A nanobody against a bacterial DUF2958 domain-containing protein

The target, a bacterial DUF2958 domain-containing protein or one domain of it, had this sequence: MKLLTEEIRKLILPLYSTEEVEEKVAVVKFFDPYSSWTWYVIEGEEQENGDYLFFGLVHGFEREYGYFALNELESIDFMGAPRIERDLYFSPTPVSKL

The starting binder, a 124-residue nanobody, had this sequence: QVQLVESGGGLVQPGGSLRLSCAASGFTIDSFTMGWFRQDPGKEREFVAALNTGLGKTAYADSVKGRFTISRDNAKNTLYLQMNNPKPEDTAVYYCARLFAFIPRGYPSDVHYWGQGTQVTVSS

Modelled complex:
Amino acid sequence: MKLLTEEIRKLILPLYSTEEVEEKVAVVKFFDPYSSWTWYVIEGEEQENGDYLFFGLVHGFEREYGYFALNELESIDFMGAPRIERDLYFSPTPVSKL
Amino acid sequence: QVQLVESGGGLVQPGGSLRLSCAASGFTIDSFTMGWFRQDPGKEREFVAALNTGLGKTAYADSVKGRFTISRDNAKNTLYLQMNNPKPEDTAVYYCARLFAFIPRGYPSDVHYWGQGTQVTVSS
């Protein structure tokens, strides 16, 4: 599954654009179908090396804000196949409700 | 296959210095969040430092700020931890790690791949 499409890129705010926003909104959800790991995207920006850097809420063991790259997500695999998916039914959601 | 191999551990005097190295293979470290954790026997691994190359950001545990420095050499595909002014409480097995994300305070569950560890002993 392609994680970052042109349509998804248009929903993502620039990096650092919500620093003073109290109620941040996640616009994209990436998840691992084989674990509880979830990455909620708030901001992002294409990097000079062609990677895409996201800022958002990372729900692993704890719920914390963090940074993660498209290459990092695409590197997570099961037996050589990419396993991270984009939730096609996710709509923009305030972080407080995640 | 992803491998992380630590080296440079050993015995160090308080107030001295030691540099740990982590040779990475199977991936290029500049595309990933890399870090160092440490562990006392019978305890959970604890966060020491992290580096995200894309952001140019670093994070440190409060207990090591100002004394330890995380860095990398992309040409050698190697991560470093410079340990200056070590204290007896810094005695632990140190693990190189590749993380799922850069979080200013990392947890062991944030780690995708672990190294095998290298012992650092600070004499008292």

The site on the target included strands bearing Trp39, Gln47, Asp51, Leu53, Val58 and Glu64 through Ala69, helical residues Asn71, Glu72 and Ser75, and loop residues such as Trp37, Asn49, Phe61, Glu62 and Ile76. All structures and effects on binding described here were computed, and none was tested by experiment.

Residues are numbered sequentially along each chain, without an antibody numbering scheme. Each variant was compared with its parent, the best design up to that point. The first parent was the starting nanobody, which could not be placed on the target with confidence.

Changing isoleucine 103 to proline, in the binder's CDR3 loop, was computed to be unfavorable. Proline restricts the backbone and removes its amide hydrogen, but neither design had a reliable placement, so contacts could not explain the result.

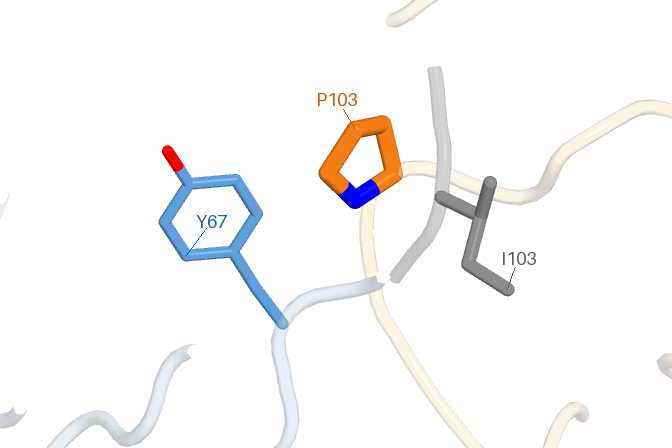
Isoleucine 103 to proline near target Tyr67, with the parent overlaid on the variant's pose, the old side chain gray, the new one orange and the target blue. Only one of the repeated predictions is pictured each time, with dashes for its possible hydrogen bonds; some don't hold up in repeat predictions, and the text doesn't count them.

The next variant combined serine 31 to asparagine and phenylalanine 32 to tyrosine in CDR1 with alanine 101 to valine in CDR3. It came out behind in the prediction. Each side chain grew a little, but the binder's position stayed uncertain and no single replacement could be blamed.

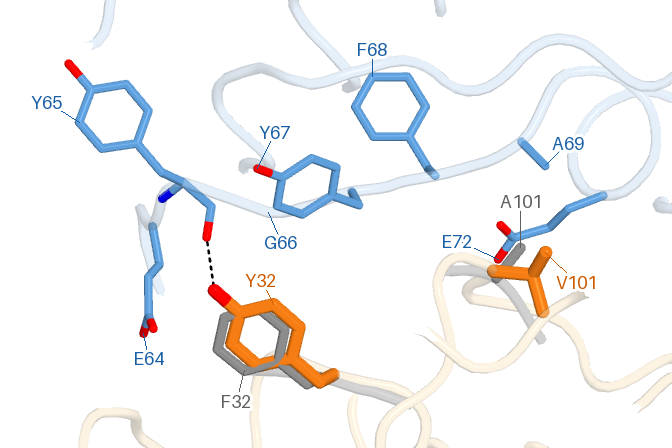
Alanine 101 to valine and phenylalanine 32 to tyrosine, overlaid near target Glu64 through Ala69 and Glu72.

With serine 31 to arginine in CDR1 and phenylalanine 102 to isoleucine in CDR3, predicted binding was reduced. Adding a positive charge and removing an aromatic ring produced no dependable complex to interpret.

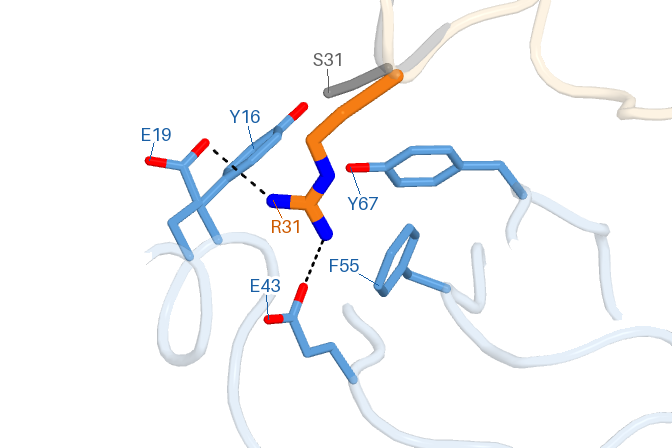
Serine 31 to arginine, overlaid near target Tyr16, Glu19, Glu43, Phe55 and Tyr67.

Leucine 99 to phenylalanine, phenylalanine 102 to tyrosine and aspartate 110 to tyrosine were together predicted to impair binding. CDR3 became more aromatic and lost a negative charge, yet the nanobody still had no convincing orientation.

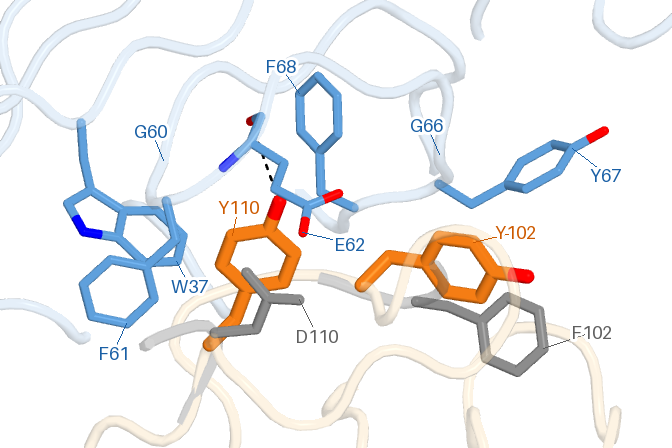
Phenylalanine 102 to tyrosine and aspartate 110 to tyrosine, with target Trp37, Phe61, Glu62 and Tyr67.

After phenylalanine 32 to asparagine in CDR1, with isoleucine 103 to methionine and histidine 112 to leucine in CDR3, predicted binding was essentially unchanged. Contacts could now be read, however. Binder Met103 lay against target Trp37, Val58 and Glu64, binder Leu112 met target Ile76, and binder Asn32 only grazed target Glu72 and Ser75. The new side chains in CDR3 had hydrophobic partners, but without an overall gain the parent was kept.

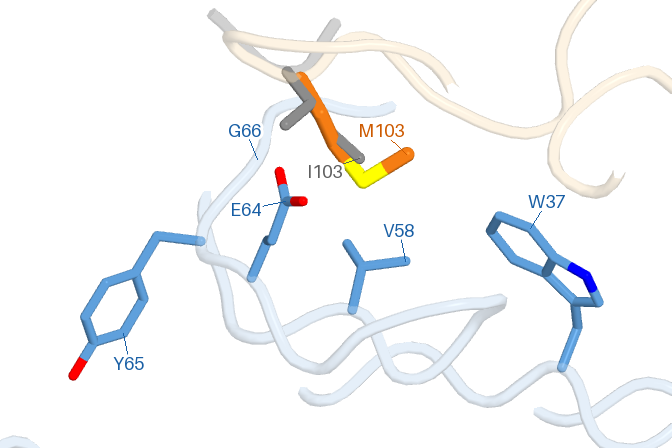
Isoleucine 103 to methionine, with target Trp37, Val58 and Glu64 through Gly66.

A variant carrying leucine 99 to alanine and phenylalanine 102 to leucine was expected to be a weaker binder. Both replacements trimmed hydrophobic side chains in CDR3, but with no trustworthy placement the cause remained unknown.

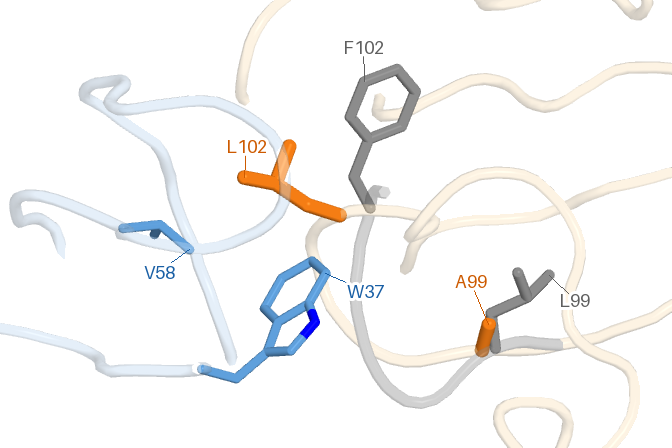
Phenylalanine 102 to leucine and leucine 99 to alanine, overlaid near target Trp37 and Val58.

Isoleucine 103 to leucine and histidine 112 to glutamine, both in CDR3, were predicted to improve binding. Where the parent had no settled contacts, binder Leu103 rested on target Val58 and Glu64, while binder Gln112 brushed target Ser75 and Ile76. Leucine branches farther from the backbone than isoleucine and may have fitted this surface more easily, although the replacements were not tested separately. This variant became the parent.

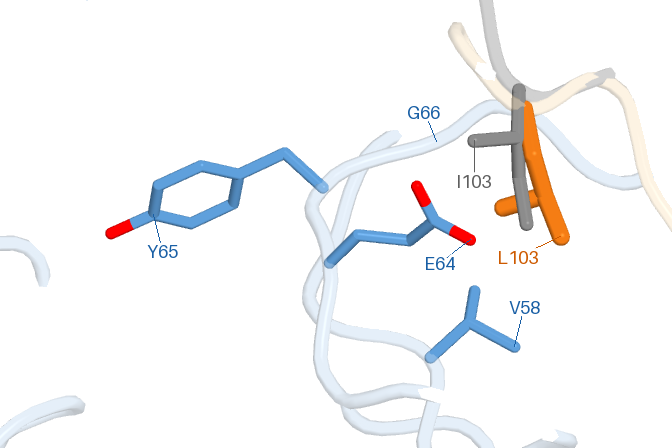
Isoleucine 103 to leucine, with target Val58 and Glu64 through Gly66.

Glycine 54 to leucine, in CDR2, came out ahead in the prediction. The glycine had hardly reached target Gln47 and Leu53, whereas the leucine packed against both. Because it was made alone, this replacement earned the credit, probably by covering nonpolar surface that glycine left open. It was carried forward.

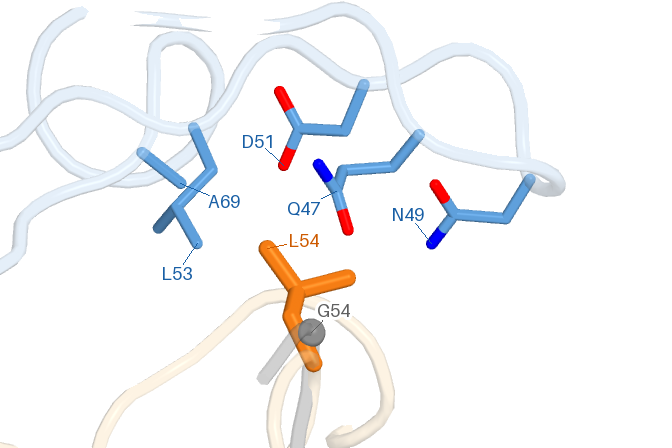
Glycine 54 to leucine, with target Gln47, Asn49, Asp51, Leu53 and Ala69.

Threonine 33 to arginine, in CDR1, was computed to be strongly unfavorable. The threonine had hydrogen-bonded to target Glu72 through both its backbone and its side chain. With arginine, the whole binder lost its reliable placement. An opposite charge can look attractive beside a glutamate, but this position apparently depended on a short side chain bonding at close range.

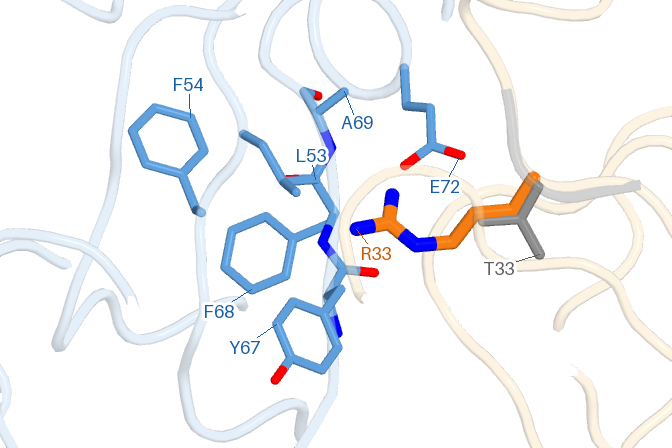
Threonine 33 to arginine, overlaid on the parent's pose near target Leu53, Tyr67, Ala69 and Glu72.

With asparagine 52 to leucine, threonine 53 to glycine and leucine 55 to isoleucine, all in CDR2, predicted binding was improved. Binder Asn52 had only skimmed target Leu53 and Tyr67, and Leu52 packed against them. Binder Ile55 kept its predecessor's contacts with the same pair, while binder position 53 had no lasting contact before or after. Better hydrophobic coverage from position 52 was a plausible explanation, though not an isolated one. All three replacements passed into the new parent.

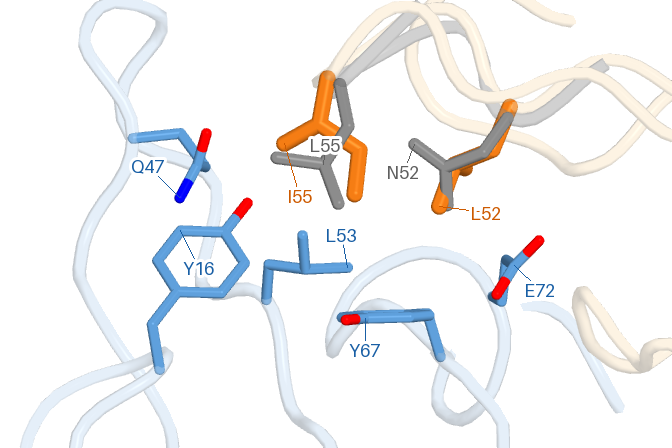
Leucine 55 to isoleucine and asparagine 52 to leucine, with target Tyr16, Gln47, Leu53, Tyr67 and Glu72.

Leucine 103 to arginine, in CDR3, was predicted to impair binding. The arginine retained leucine's packing on target Val58 and Glu64, extended it to Glu62, and hydrogen-bonded to the backbone of these residues. Binder Tyr107 also gained a hydrogen bond to target Glu64. However, binder Arg105 lost its salt bridges with target Glu62 and Glu64 and its backbone hydrogen bond to Glu64. The added arginine seemed to compete with the existing one, a reminder to check the neighbors whenever new bonds appear.

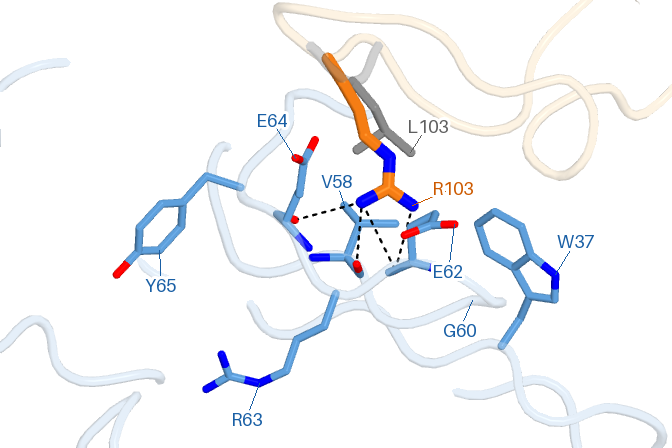
Leucine 103 to arginine, with target Trp37, Val58 and Glu62 through Tyr65.

Leucine 54 to glycine in CDR2, with leucine 103 to proline and aspartate 110 to alanine in CDR3, came out far behind in the prediction. Binder position 54 gave up packing on target Gln47 for a faint touch on Asn49, and Pro103 lost hold of target Val58 and Glu64. Binder Ala110 removed a negative charge near target Glu64 but loosened the contact with target Trp37.

The binder also shifted. Its Ile55 reached target Gln47 and its Phe100 engaged target Trp39, while its Phe32 left target Asn71 and Glu72 and its Leu52 left target Tyr67. Losing both leucines probably outweighed any relief of charge repulsion, consistent with the earlier single replacements at 54 and 103.

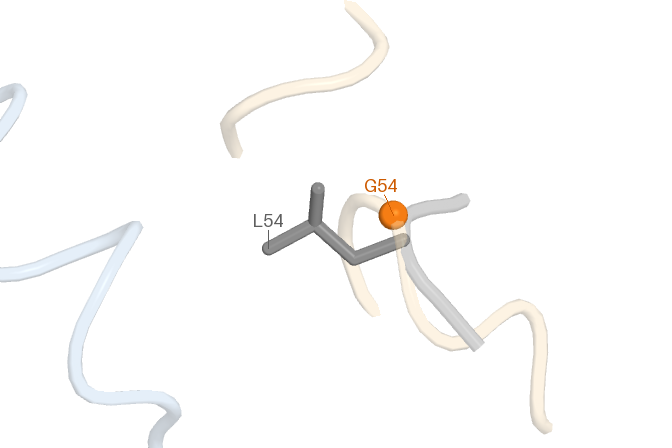
Leucine 54 to glycine, overlaid on the variant's pose, with no target residue near enough to draw.

For tyrosine 107 to arginine, in CDR3, predicted binding was reduced. The tyrosine had packed against target Phe61 and Glu62 and hydrogen-bonded to Glu62. Arginine still touched Glu62 and formed a salt bridge with target Glu64, but the aromatic contact was gone, and binder Arg105 lost its own salt bridge and backbone hydrogen bond to Glu64. The ion pair had apparently just changed hands, at the cost of a useful ring.

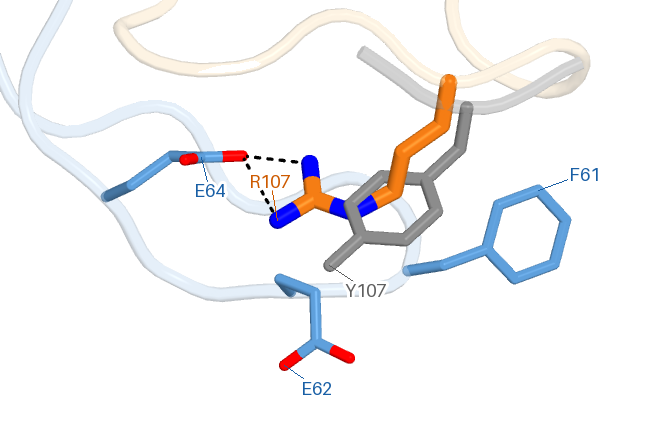
Tyrosine 107 to arginine, with target Phe61, Glu62 and Glu64.

Phenylalanine 100 to leucine together with glycine 106 to glutamine, both in CDR3, was computed to be favorable. Binder Leu100 lay against target Trp37 and Ile76, just as phenylalanine had, and position 106 made no persistent contact in either form. The contacts therefore did not explain the gain, which might have reflected a closer fit or a less flexible loop. This variant took over as the parent.

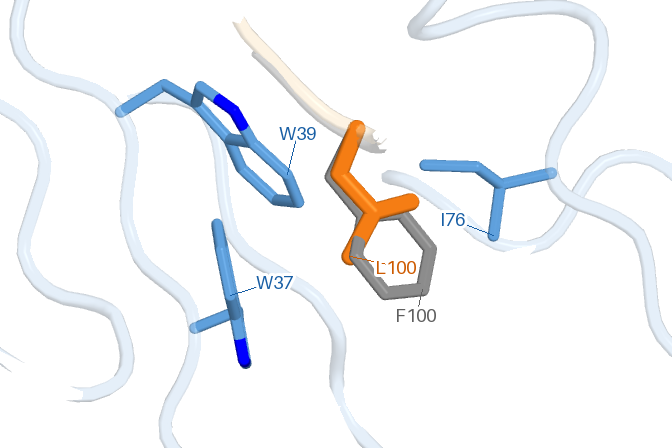
Phenylalanine 100 to leucine, with target Trp37, Trp39 and Ile76.

Leucine 52 to serine in CDR2 and aspartate 110 to serine in CDR3 gave a variant expected to be a weaker binder. Binder Ser52 no longer reached target Leu53 and Tyr67, while Ser110 preserved the contact with target Trp37. Binder Leu54 picked up target Asp51 and Ala69, and binder Leu103 exchanged target Glu64 for Trp37. Binder Arg105 also lost its salt bridge with target Glu62. The missing hydrophobic cover at position 52 was a likely contributor, matching the poor contact that asparagine had made there.

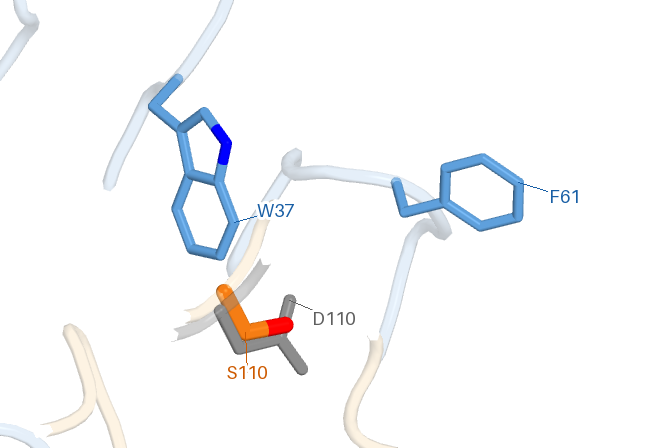
Aspartate 110 to serine, with target Trp37 and Phe61.

Proline 104 to serine and serine 109 to tryptophan, both in CDR3, came out behind in the prediction. Binder Ser104 replaced proline's packing on target Glu64 with backbone and side-chain hydrogen bonds. Binder Trp109 packed on target Phe61, where serine had only grazed Phe61 and Trp37. Despite these additions, binder Arg105 lost its salt bridge with target Glu64. Proline may have helped hold that arginine in place, though the two replacements could not be disentangled.

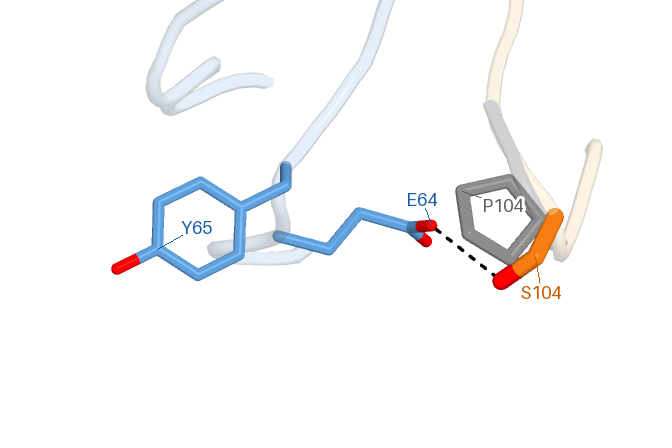
Proline 104 to serine, with target Glu64 and Tyr65.

Serine 31 to asparagine in CDR1, with leucine 103 to isoleucine and arginine 105 to proline in CDR3, was predicted to impair binding severely. Binder Ser31 had hydrogen-bonded to target Asn49, Asp51 and Asn71, whereas Asn31 merely brushed target Asn71, Glu72 and Ser75. Binder Ile103 still covered target Val58 and Glu64 and added Gly66, but Pro105 offered nothing in place of the salt bridges with target Glu62 and Glu64.

Elsewhere, binder Phe32 left target Asn71 and Glu72, and binder Leu52 left target Leu53. New contacts from binder Ile55, Leu100 and Ala101 to target Gln47, Trp39 and Val58, respectively, did not compensate. Removing polar anchors from two loops at once probably accounted for much of the loss.

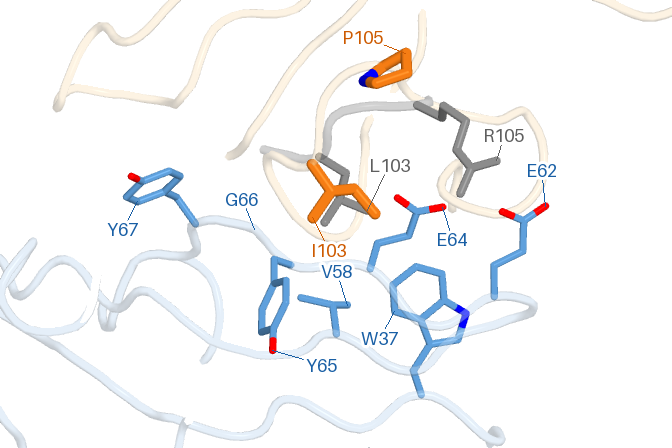
Leucine 103 to isoleucine and arginine 105 to proline, with target Trp37, Val58, Glu62 and Glu64 through Tyr67.

The best design overall was the variant that introduced Leu100 and Gln106, having inherited Leu52, Gly53, Leu54, Ile55, Leu103 and Gln112. It had a confidently modeled interface and came out far ahead of the starting nanobody in the prediction.

Its sequence was: QVQLVESGGGLVQPGGSLRLSCAASGFTIDSFTMGWFRQDPGKEREFVAALLGLIGKTAYADSVKGRFTISRDNAKNTLYLQMNNPKPEDTAVYYCARLLAFLPRQYPSDVQYWGQGTQVTVSS

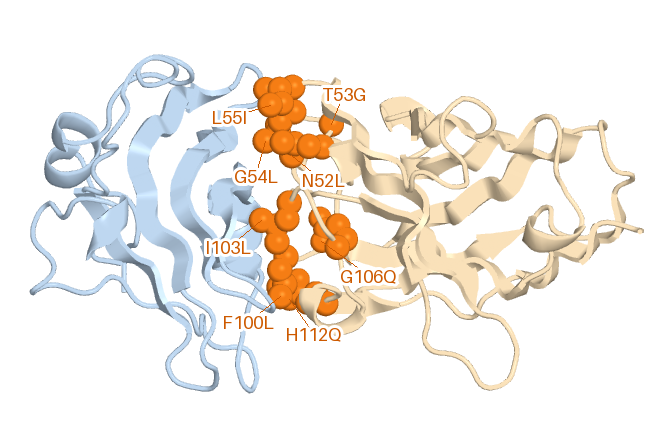
The final complex, with the target pale blue, the binder pale orange and side chains that differ from the start shown as orange spheres.

For this target, the predictions favored aliphatic side chains on the nonpolar patches. Binder Leu52, Leu54 and Ile55 covered target Leu53 and neighboring Gln47 and Tyr67, with the clearest evidence for Leu54. Binder Leu103 covered target Val58, and binder Leu100 met target Trp37 and Ile76. Binder Phe102 packed on target Tyr67 and hydrogen-bonded to it backbone to backbone, although its role was never tested alone.

Around those patches, the predictions favored small hydrogen-bonding residues in CDR1, with binder Ser31 facing target Asn49, Asp51 and Asn71, binder Thr33 facing target Glu72, and binder Phe32 packing between them. At target Glu62 and Glu64 they favored a single arginine at binder position 105, flanked by Pro104 and by Tyr107, whose ring met target Phe61. They disfavored arginine at binder positions 33, 103 and 107, and variants with glycine at 54, a small polar residue at 52 or proline at 103. Every variant that disturbed the salt bridges of binder Arg105 came out behind in the prediction, whatever contacts it gained.